# Holding an Aromatic Ledge: A Nanobody on the Spo0A C-Terminal Domain

How does a small protein grip a surface that is greasy in the middle and charged at the rim? That is the problem here. The target is the C-terminal domain of sporulation initiation factor Spo0A from Evtepia sp., and the binder is a nanobody, a single antibody domain that binds mostly through three loops, CDR1 to CDR3.

Target sequence: MGDRAEQMLRQWGVPPNYVGYAYLLDAADLFRQGVAPSPQLFETIAQRHGKRGFQVRKGMANVAKYLRTTAMGQAWRREQGRLLSHWDVIFLLWGAVGKGQP

Starting nanobody sequence: QVQLQESGGGLVQPGGSLRLSCAASGSTISDYFLGWYRQAPGKQRELVAAILASGIARYADSVKGRFTISRDNAKNTVYLQMNSLKPEDTAVYYCTATDEETDEQYWGQGTQVTVSS

Folding the sequences together gives this model.
């Protein structure tokens, strides 16, 4: 079985060619190391890629924007009454692979 | 600009309970994810619980089952119900609000929670 974070991103339908796919995998690695979600996450990931934090954030936001067009995102909108955000994606990932629990 | 003010901290015996409140002003928090962080002396600040604008709540493993985060958007307030408190929960607890669209994060000044026999 492959990486659990990658399995989840693929199950959600995140395109592997989105830069945010790689950023979310980096987030998962940090979560396994005990890092929790915060805006500082973007700067930490950005250092790995020679980027700025806002570029990492935008990459993840584009993933969330794409997911809004999928069956997952449409069900989310119906059930939660709000559009899926990159923070929703980040915290779902933290709950699955990190120390964040439902 | 969001301003946050925590309340409800104090001294409590192990096994006891406290409810922290955090009132926001300056903007409505309905589009923010809200969080509680804590920092014990000599330790790094850690995320304890978060509740997203969507209503999803997540908890650090160390507090799962004992702490509950909730939000009341009408009162512009976030809560942390802390049950079965342990000496290890002793820390300053900080309320945060993060704008889910801009990632701008605001912090309260903190409230002390001390759990000791």
């Amino acid at each position: 079985m492959g990486d659990r974070a990658e399995q989840m991103l693929r199950q959600w339908g995140v395109p592997p060619n989105y830069v945010g796919y790689a950023y979310l995998l980096d987030a998962a690695d940090l979560f396994r190391q005990g890092v929790a979600p915060s805006p500082q996450l973007f700067e930490t990931i950005a250092q790995r890629h020679g980027k700025r934090g806002f570029q990492v954030r935008k990459g993840m936001a584009n993933v969330a924007k794409y997911l809004r067009t999928t069956a997952m995102g449409q069900a989310w909108r119906r059930e939660q009454g709000r559009l899926l955000s990159h923070w929703d994606v980040i915290f779902l990932l933290w709950g699955a692979v990190g120390k964040g629990q439902p | 600009q969001v301003q946050l003010q925590e309340s409800g901290g104090g001294l409590v015996q192990p096994g006891g309970s406290l409810r922290l409140s955090c009132a926001a002003s300056g903007s409505t928090i309905s589009d923010y994810f809200l969080g509680w962080y804590r920092q014990a002396p000599g330790k790094q600040r850690e995320l304890v619980a978060a509740i997203l604008a969507s209503g999803i709540a997540r908890y650090a493993d160390s507090v799962k089952g004992r702490f509950t985060i909730s939000r009341d958007n009408a009162k512009n307030t976030v809560y942390l119900q802390m049950n079965s408190l342990k000496p290890e929960d002793t820390a300053v607890y900080y309320c945060t609000a993060t704008d889910e669209e801009t990632d701008e994060q605001y912090w309260g000044q903190g409230t002390q929670v001390t759990v000791s026999s």

Numbering is sequential along each chain. No assay was run: the structures, like every effect on binding, are a model's predictions.

On the target, W76, W87, F91, L92 and W94 form an oily, aromatic ledge, with P39 and F42 close by. Charge surrounds it: R57 and R82 are positive, D88 negative. In the modelled starting complex, the nanobody's F33, L47 and L52 lie against the ledge, while its D31 and D103 form salt bridges with R82 and R57. Which of these contacts matter, and which could be improved? Each step below mutates the incumbent, the best design so far.

## 1. F33L, A53L and S54F

Q: What is the expected affinity change when F33L in CDR1 joins A53L and S54F in CDR2?

A: A large decrease, by prediction. In the incumbent, F33 packs against the target's W87 and F91, A53 rests on R82, and S54 touches W76 and hydrogen-bonds to D88. For the variant, the model cannot settle on a way of docking. Perhaps the loss of serine's hydrogen bond hurts, since phenylalanine's side chain cannot form one, but three mutations arrive together and none can be singled out. The incumbent stays.

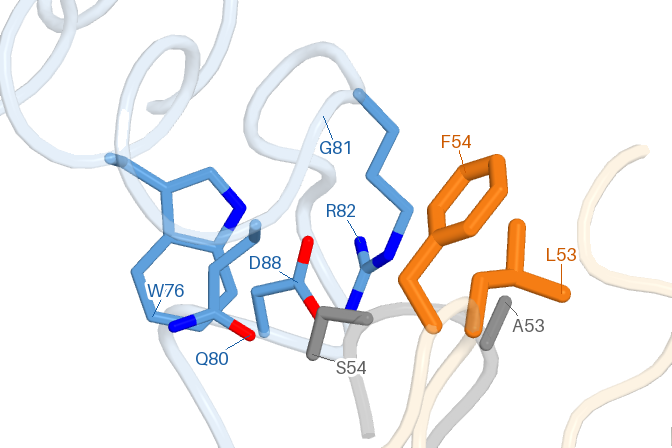
Close-up of S54F and A53L near the target's W76, Q80, R82 and D88, with old side chains gray, new ones orange and target residues blue. Here and below, any dashes link polar atoms that lie close in one sampled model; the discussion ignores those that don't recur across predictions.

## 2. S30W, L52Y and Y59F

Q: Can you please tell me, is the variant with S30W in CDR1 and L52Y and Y59F in CDR2 better, worse, or the same as the incumbent for binding the target?

A: Much worse, the model predicts. S30 only grazes the target's R82, but L52 packs on W87 and F91, and Y59 pairs backbone to backbone with Q101 while resting on P102. The variant has no dependable modelled pose. Tyrosine is bulkier and more polar than leucine, so it may suit L52's place poorly; that is an inference, and the mutations are not separated. The incumbent stays.

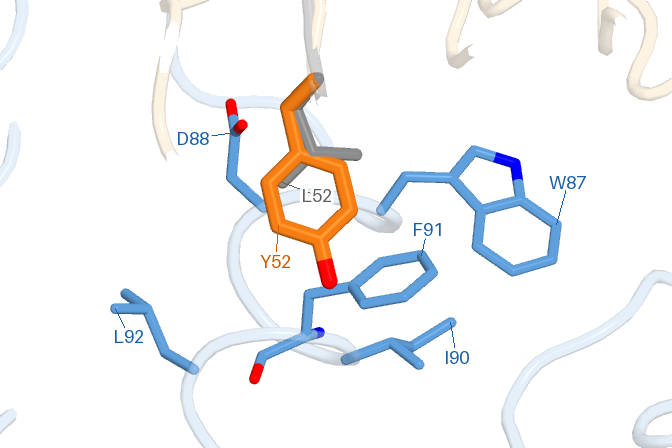
Close-up of L52Y, laid onto the earlier design's pose, near the target's W87, D88, F91 and L92.

## 3. L52G, I56F and T102V

Q: Is the variant with L52G and I56F in CDR2 and T102V in CDR3 a weaker or stronger partner for the target?

A: Much weaker, it appears from the prediction. G52 loses L52's packing on W87 and F91, which is unsurprising, as glycine has no side chain to offer. F56 still covers W76 and L92, as I56 does, and position 102 goes from a marginal touch on R57 to none. Nearby, S54 swaps its hydrogen bond to D88 for one to Q80. The lost leucine is a plausible cause, not an isolated one. The incumbent stays.

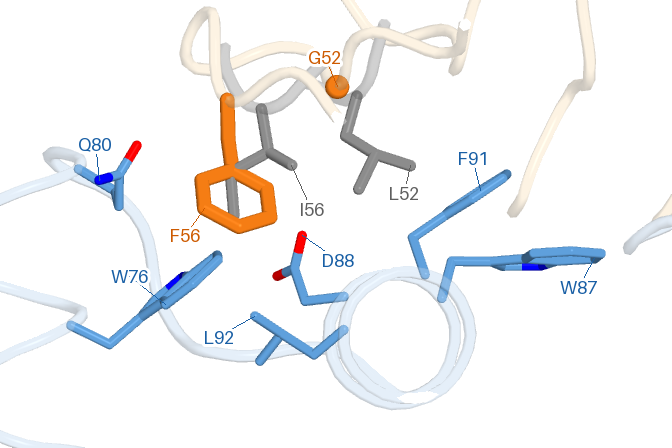
Close-up of I56F and L52G near the target's W76, W87, F91 and L92.

## 4. T28S and D103S

Q: I would be grateful to learn whether the variant with T28S in CDR1 and D103S in CDR3 is expected to keep, gain or lose binding to the target.

A: Likely to gain binding. Yet D103 looks busy: it packs on F42, R57 and W87, forms a salt bridge with R57, and hydrogen-bonds to H86 and W87. S103 keeps only the packing on F42 and the bond to W87. Why would less be more? Possibly the charged aspartate pays more to shed its water than the salt bridge returns. Residue 28 touches nothing steadily before or after, so D103S is the likelier source, though unproven. Both mutations carry forward, and this is the new incumbent.

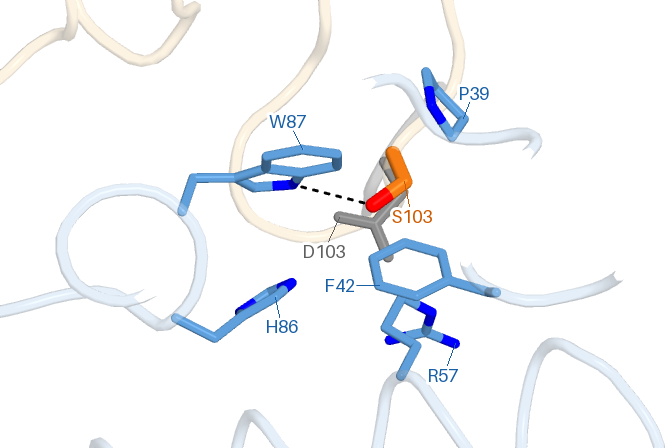
Close-up of D103S near the target's F42, R57, H86 and W87.

## 5. Y59H, T98W and S103D

Q: What is the expected affinity change for the variant with Y59H in CDR2 and T98W and S103D in CDR3?

A: A large decrease, again a prediction. D103 regains its salt bridge with the target's R57, and W98 packs on P39 and W87, which T98 barely reaches. H59 keeps the backbone pairing with Q101. Elsewhere, D31 loses its salt bridge with R82 while E100 gains one. More contacts, then, but a poorer forecast. The return of charge at 103 fits the previous step's inference, though W98 or H59 could be responsible. The incumbent stays.

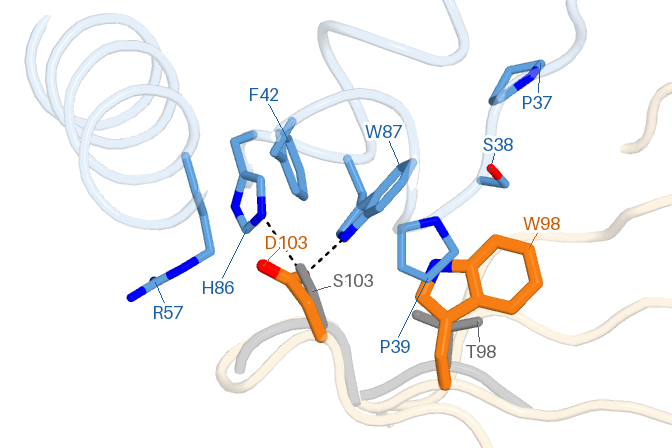
Close-up of S103D and T98W near the target's P39, F42, R57 and W87.

## 6. A53I, R58L and T98I

Q: Can you please tell me, is the variant with A53I and R58L in CDR2 and T98I in CDR3 better, worse, or the same as the incumbent for binding the target?

A: Better, according to the model. L58 keeps R58's packing on F91 and W94 while dropping G100 and P102. I98 now packs firmly on W87 and F91, and I53 stays on R82. There are losses too: D31's salt bridge with R82, S54's hydrogen bond to D88 and Y59's pairing with Q101. The likely gain is oily side chains meeting an oily ledge, though the three mutations cannot be ranked. All three carry forward in a new incumbent.

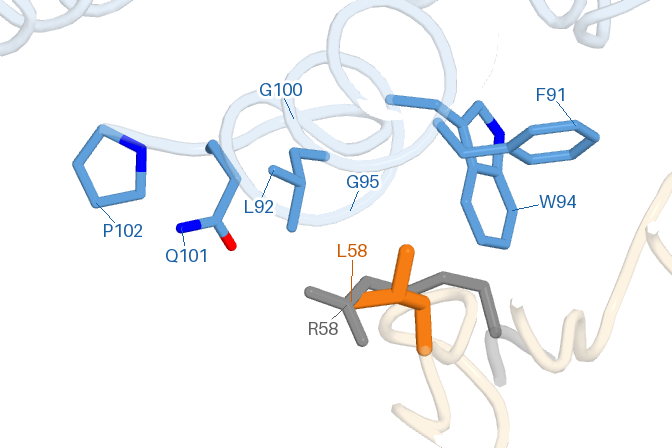
Close-up of R58L near the target's F91, W94, G100 and P102.

## 7. L52G and Y59T

Q: Is the variant with L52G and Y59T, both in CDR2, a weaker or stronger partner for the target?

A: Much weaker, the prediction suggests. In this incumbent L52 packs on F91 and L92, while Y59 hardly meets W94. The variant's docking cannot be modelled with confidence. As in step 3, glycine removes an oily side chain from an oily surface, the more probable fault given how little Y59 touches. The incumbent stays.

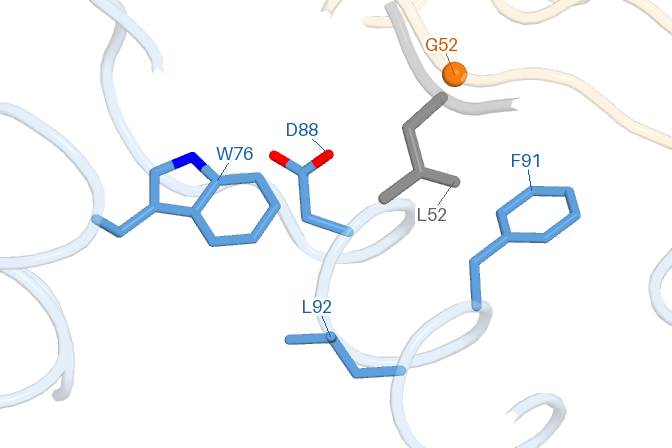
Close-up of L52G near the target's W76, D88, F91 and L92.

## 8. S103G and Q105F

Q: I would be grateful to learn whether the variant with S103G and Q105F, both in CDR3, is expected to keep, gain or lose binding to the target.

A: Likely to lose binding. F105 spreads from P39 onto P37, S38 and W87, but G103 gives up S103's hydrogen bond to W87 and scarcely touches that residue. I98 also lets go of W87. Glycine has no side chain with which to replace serine's contacts, which may outweigh the phenylalanine's wider reach; the pair is not separated. The incumbent stays.

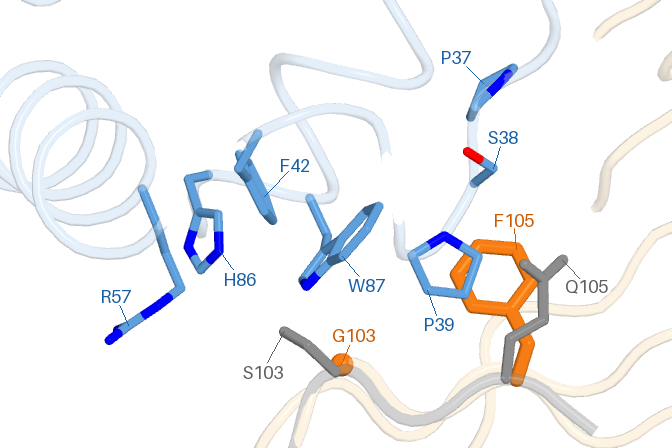
Close-up of Q105F and S103G near the target's P37, P39, F42 and W87.

## 9. I98L and D99L

Q: What is the expected affinity change for the variant with I98L and D99L, neighbours in CDR3?

A: None to speak of, the model predicts. L98 keeps I98's packing on W87 and F91 and adds P39. D99 merely brushes W87, and L99 has no steady contact. Isoleucine and leucine are similar in size and oiliness, so an even result is reasonable. With no gain to bank, the incumbent stays.

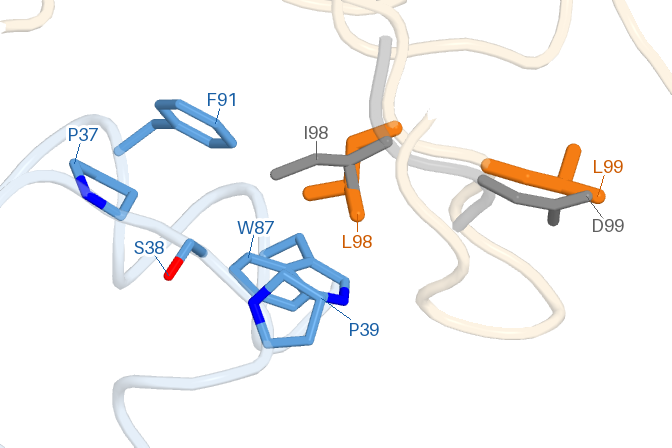
Close-up of I98L and D99L near the target's P39, W87 and F91.

## 10. I56L and L58G

Q: Can you please tell me, is the variant with I56L and L58G, both in CDR2, better, worse, or the same as the incumbent for binding the target?

A: Much worse, by prediction. I56 packs on W76 and Q80, and L58 on F91 and W94; the variant yields no trustworthy pose. Removing L58's side chain strips oily cover from two aromatic residues, a likely cause, although I56L cannot be cleared. The incumbent stays.

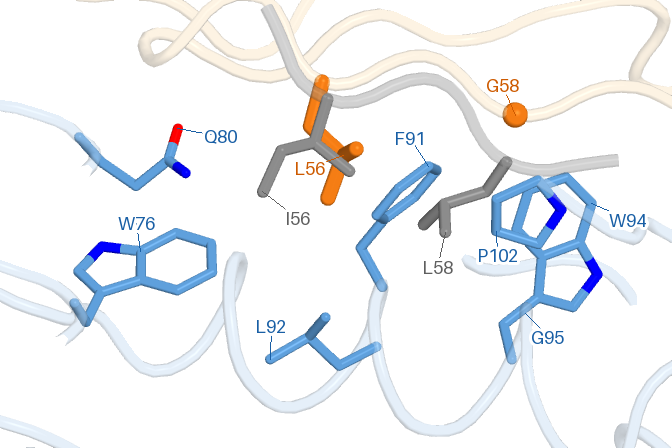
Close-up of I56L and L58G near the target's W76, Q80, F91 and W94.

## 11. I53L, S54L and D99W

Q: Is the variant with I53L and S54L in CDR2 and D99W in CDR3 a weaker or stronger partner for the target?

A: Much weaker, it appears from the model. Yet the contacts hardly move: residue 53 still packs on R82, residue 54 still packs on Q80, and W99 merely loses D99's faint touch on W87. Nothing in them explains so large a drop. The incumbent stays.

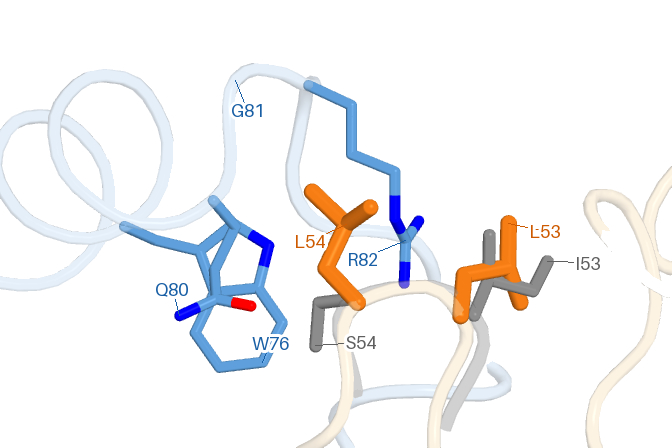
Close-up of S54L and I53L near the target's W76, Q80 and R82.

## 12. F33H and A50Y

Q: I would be grateful to learn whether the variant with F33H in CDR1 and A50Y in CDR2 is expected to keep, gain or lose binding to the target.

A: Likely to lose much of its binding. H33 still packs on W87 and F91 but leaves D88, and Y50 stays on F91 as A50 does. Histidine is more polar than phenylalanine, so it may suit the oily ledge less; the contacts alone do not account for the size of the loss. The incumbent stays.

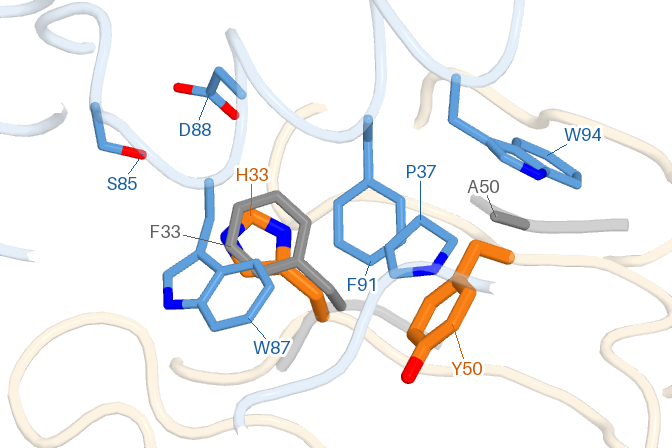
Close-up of F33H and A50Y near the target's W87, D88 and F91.

## 13. S54D and Q105K

Q: What is the expected affinity change for the variant with S54D in CDR2 and Q105K in CDR3?

A: A large decrease, the model predicts. S54 packs on Q80 and Q105 on P39, but the variant has no reliable docked arrangement. D54 may bring a negative charge near the target's own D88, which S54 contacted in the starting model. Q105K could equally be at fault. The incumbent stays.

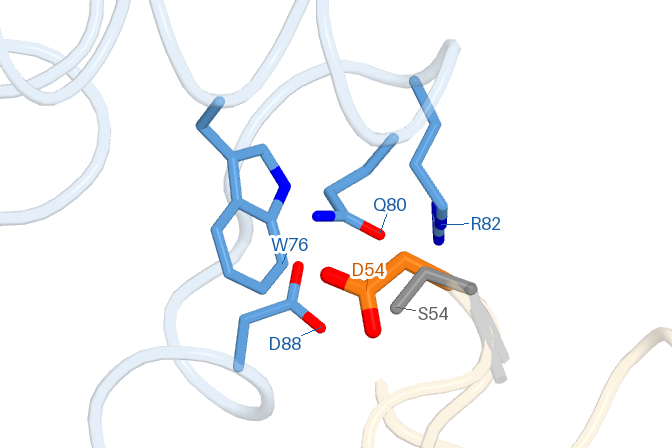
Close-up of S54D, laid onto the earlier design's pose, near the target's W76, Q80, R82 and D88.

## 14. Y59R and E100D

Q: Can you please tell me, is the variant with Y59R in CDR2 and E100D in CDR3 better, worse, or the same as the incumbent for binding the target?

A: About the same, in the model's estimate. D100 keeps E100's salt bridge with R82 and hydrogen bond to S85, and is no longer crowded against the like-charged D88. R59, like Y59, barely meets W94. Either acid supplies the negative charge that R82 can pair with, which probably explains the tie. The incumbent stays.

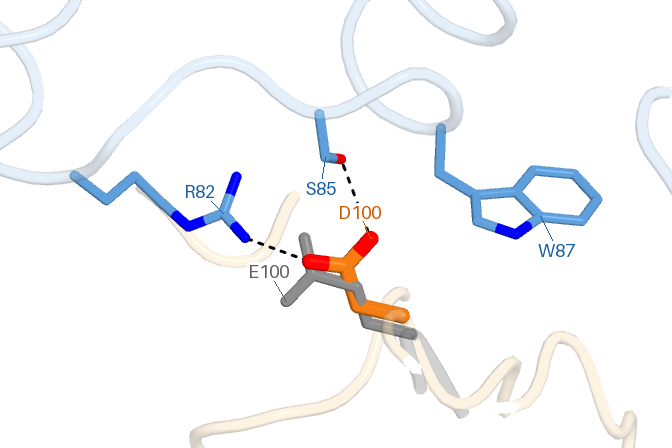
Close-up of E100D near the target's R82, S85 and W87.

## 15. F33N, I56F and E100A

Q: Is the variant with F33N in CDR1, I56F in CDR2 and E100A in CDR3 a weaker or stronger partner for the target?

A: Much weaker, it appears from the prediction. F33 packs on W87, D88 and F91, I56 on W76 and Q80, and E100 holds R82 and S85. No convincing pose emerges for the variant. Alanine has no charge with which to answer R82, a probable part of the loss, but the other two mutations may share the blame. The incumbent stays.

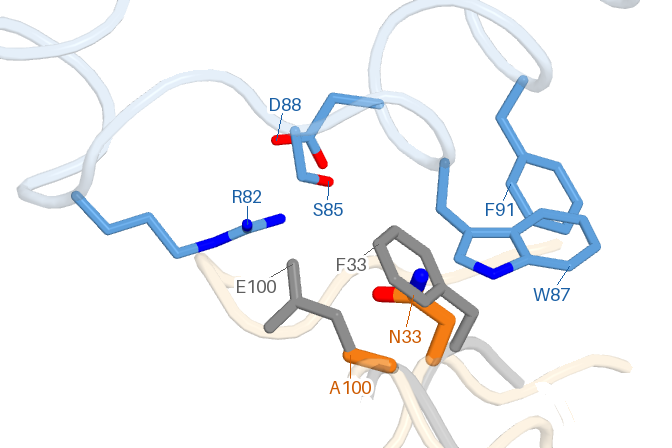
Close-up of F33N and E100A near the target's R82, S85, W87 and F91.

## 16. I53V and L58Q

Q: I would be grateful to learn whether the variant with I53V and L58Q, both in CDR2, is expected to keep, gain or lose binding to the target.

A: Likely to lose binding. V53 still packs on R82. Q58 leaves F91, holds W94, and picks up L92 and G95, while L52 gains D88. Glutamine is polar, so it probably makes a poorer partner than leucine for this oily patch, though I53V is not ruled out. The incumbent stays.

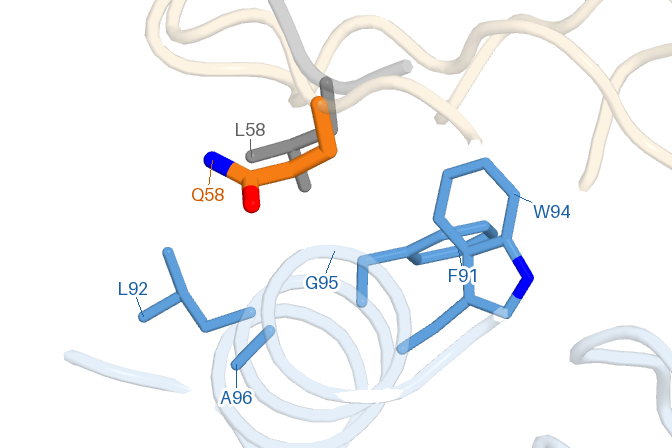
Close-up of L58Q near the target's F91, L92, W94 and G95.

## 17. F33M, S54H and S103V

Q: What is the expected affinity change for the variant with F33M in CDR1, S54H in CDR2 and S103V in CDR3?

A: A large decrease, by prediction. F33 packs on W87, D88 and F91, S54 on Q80, and S103 both packs on and hydrogen-bonds to W87. The model finds no firm pose for the variant. Valine's side chain cannot make a hydrogen bond, so that link to W87 is probably lost, but the three mutations remain entangled. The incumbent stays.

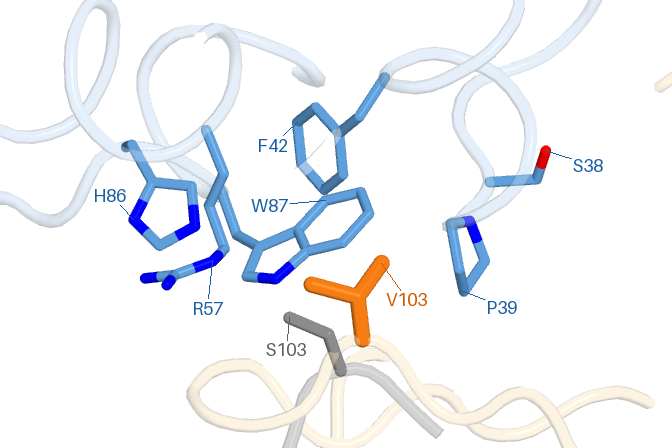
Close-up of S103V, laid onto the earlier design's pose, near the target's P39, F42, R57 and W87.

## 18. Y59S and D99Q

Q: Can you please tell me, is the variant with Y59S in CDR2 and D99Q in CDR3 better, worse, or the same as the incumbent for binding the target?

A: About the same, the model expects. S59 grazes W94 and K99 where Y59 grazed W94 alone, and Q99 loses D99's slight touch on W87. Little contact was at stake, so little changes. The incumbent stays.

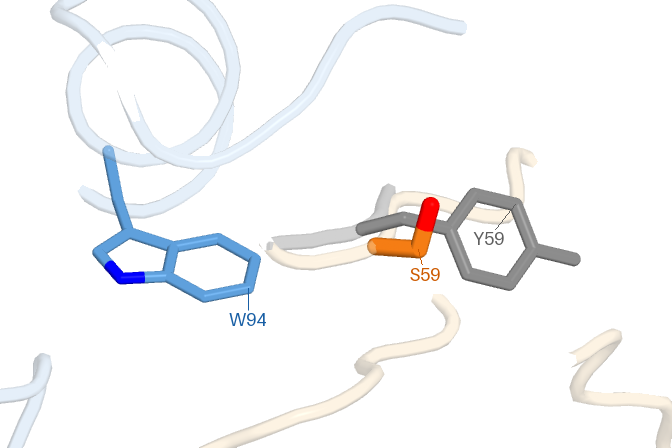
Close-up of Y59S near the target's W94.

## 19. S54D, I98L and S103W

Q: Is the variant with S54D in CDR2 and I98L and S103W in CDR3 a weaker or stronger partner for the target?

A: Much weaker, it appears from the model. S54 packs on Q80, I98 on W87 and F91, and S103 packs on and hydrogen-bonds to W87; the variant's pose is unresolved. I98L was harmless beside D99L in step 9, so suspicion falls on the other two. Tryptophan is far larger than serine and may simply not fit. The incumbent stays.

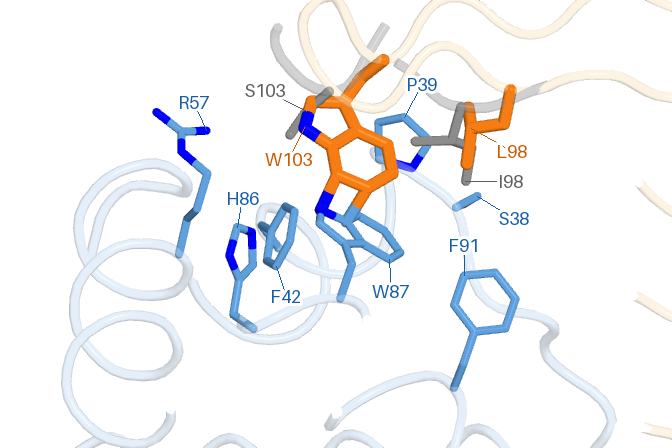
Close-up of S103W and I98L near the target's P39, F42, W87 and F91.

## The best design

The incumbent from step 6 is the overall best. It carries T28S, A53I, R58L, T98I and D103S, and is predicted to bind far better than the starting nanobody, through a confidently modelled interface.

Final nanobody sequence: QVQLQESGGGLVQPGGSLRLSCAASGSSISDYFLGWYRQAPGKQRELVAAILISGIALYADSVKGRFTISRDNAKNTVYLQMNSLKPEDTAVYYCTAIDEETSEQYWGQGTQVTVSS

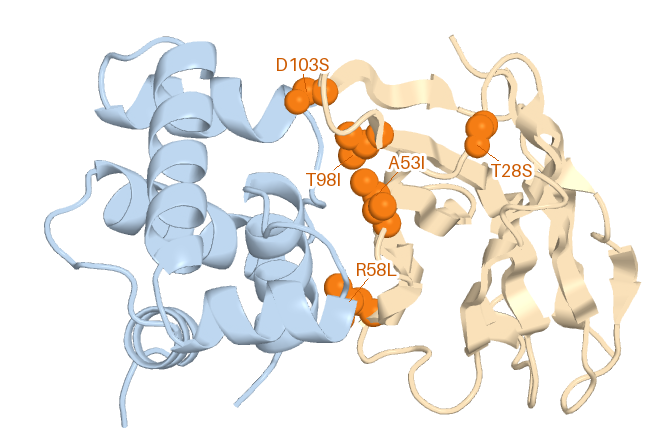
The whole final complex, target pale blue and nanobody pale orange, with side chains that differ from the start shown as orange spheres.

## What this target wants from a binder

The predictions favor an oily core over the ledge. F33 serves W87 and F91, and every variant replacing it, with leucine, histidine, asparagine or methionine, fares much worse, though always alongside other mutations. L52 and I56 follow the same pattern: keep them as they are. At 58, leucine is favored over arginine, while the glutamine and glycine variants decline. At 98, isoleucine or leucine appears to suit W87 and F91.

Polar groups belong at a few chosen points. Position 103 seems to want a small polar residue: serine is favored, and the aspartate, glycine, valine and tryptophan variants all fall behind. S54 is best left alone, since larger or charged replacements appear only in poor variants. An acid at 100, glutamate or aspartate, answers R82.

Positions 59 and 99 look forgiving, as each accepts some changes at no predicted cost, so they offer freedom more than grip. Position 53 is less clear: isoleucine is in the best design, but leucine and valine appear only in weaker variants. Above all, avoid counting contacts as if each were a gain. A restored salt bridge at 103 and a broader reach at 105 both came with poorer predictions.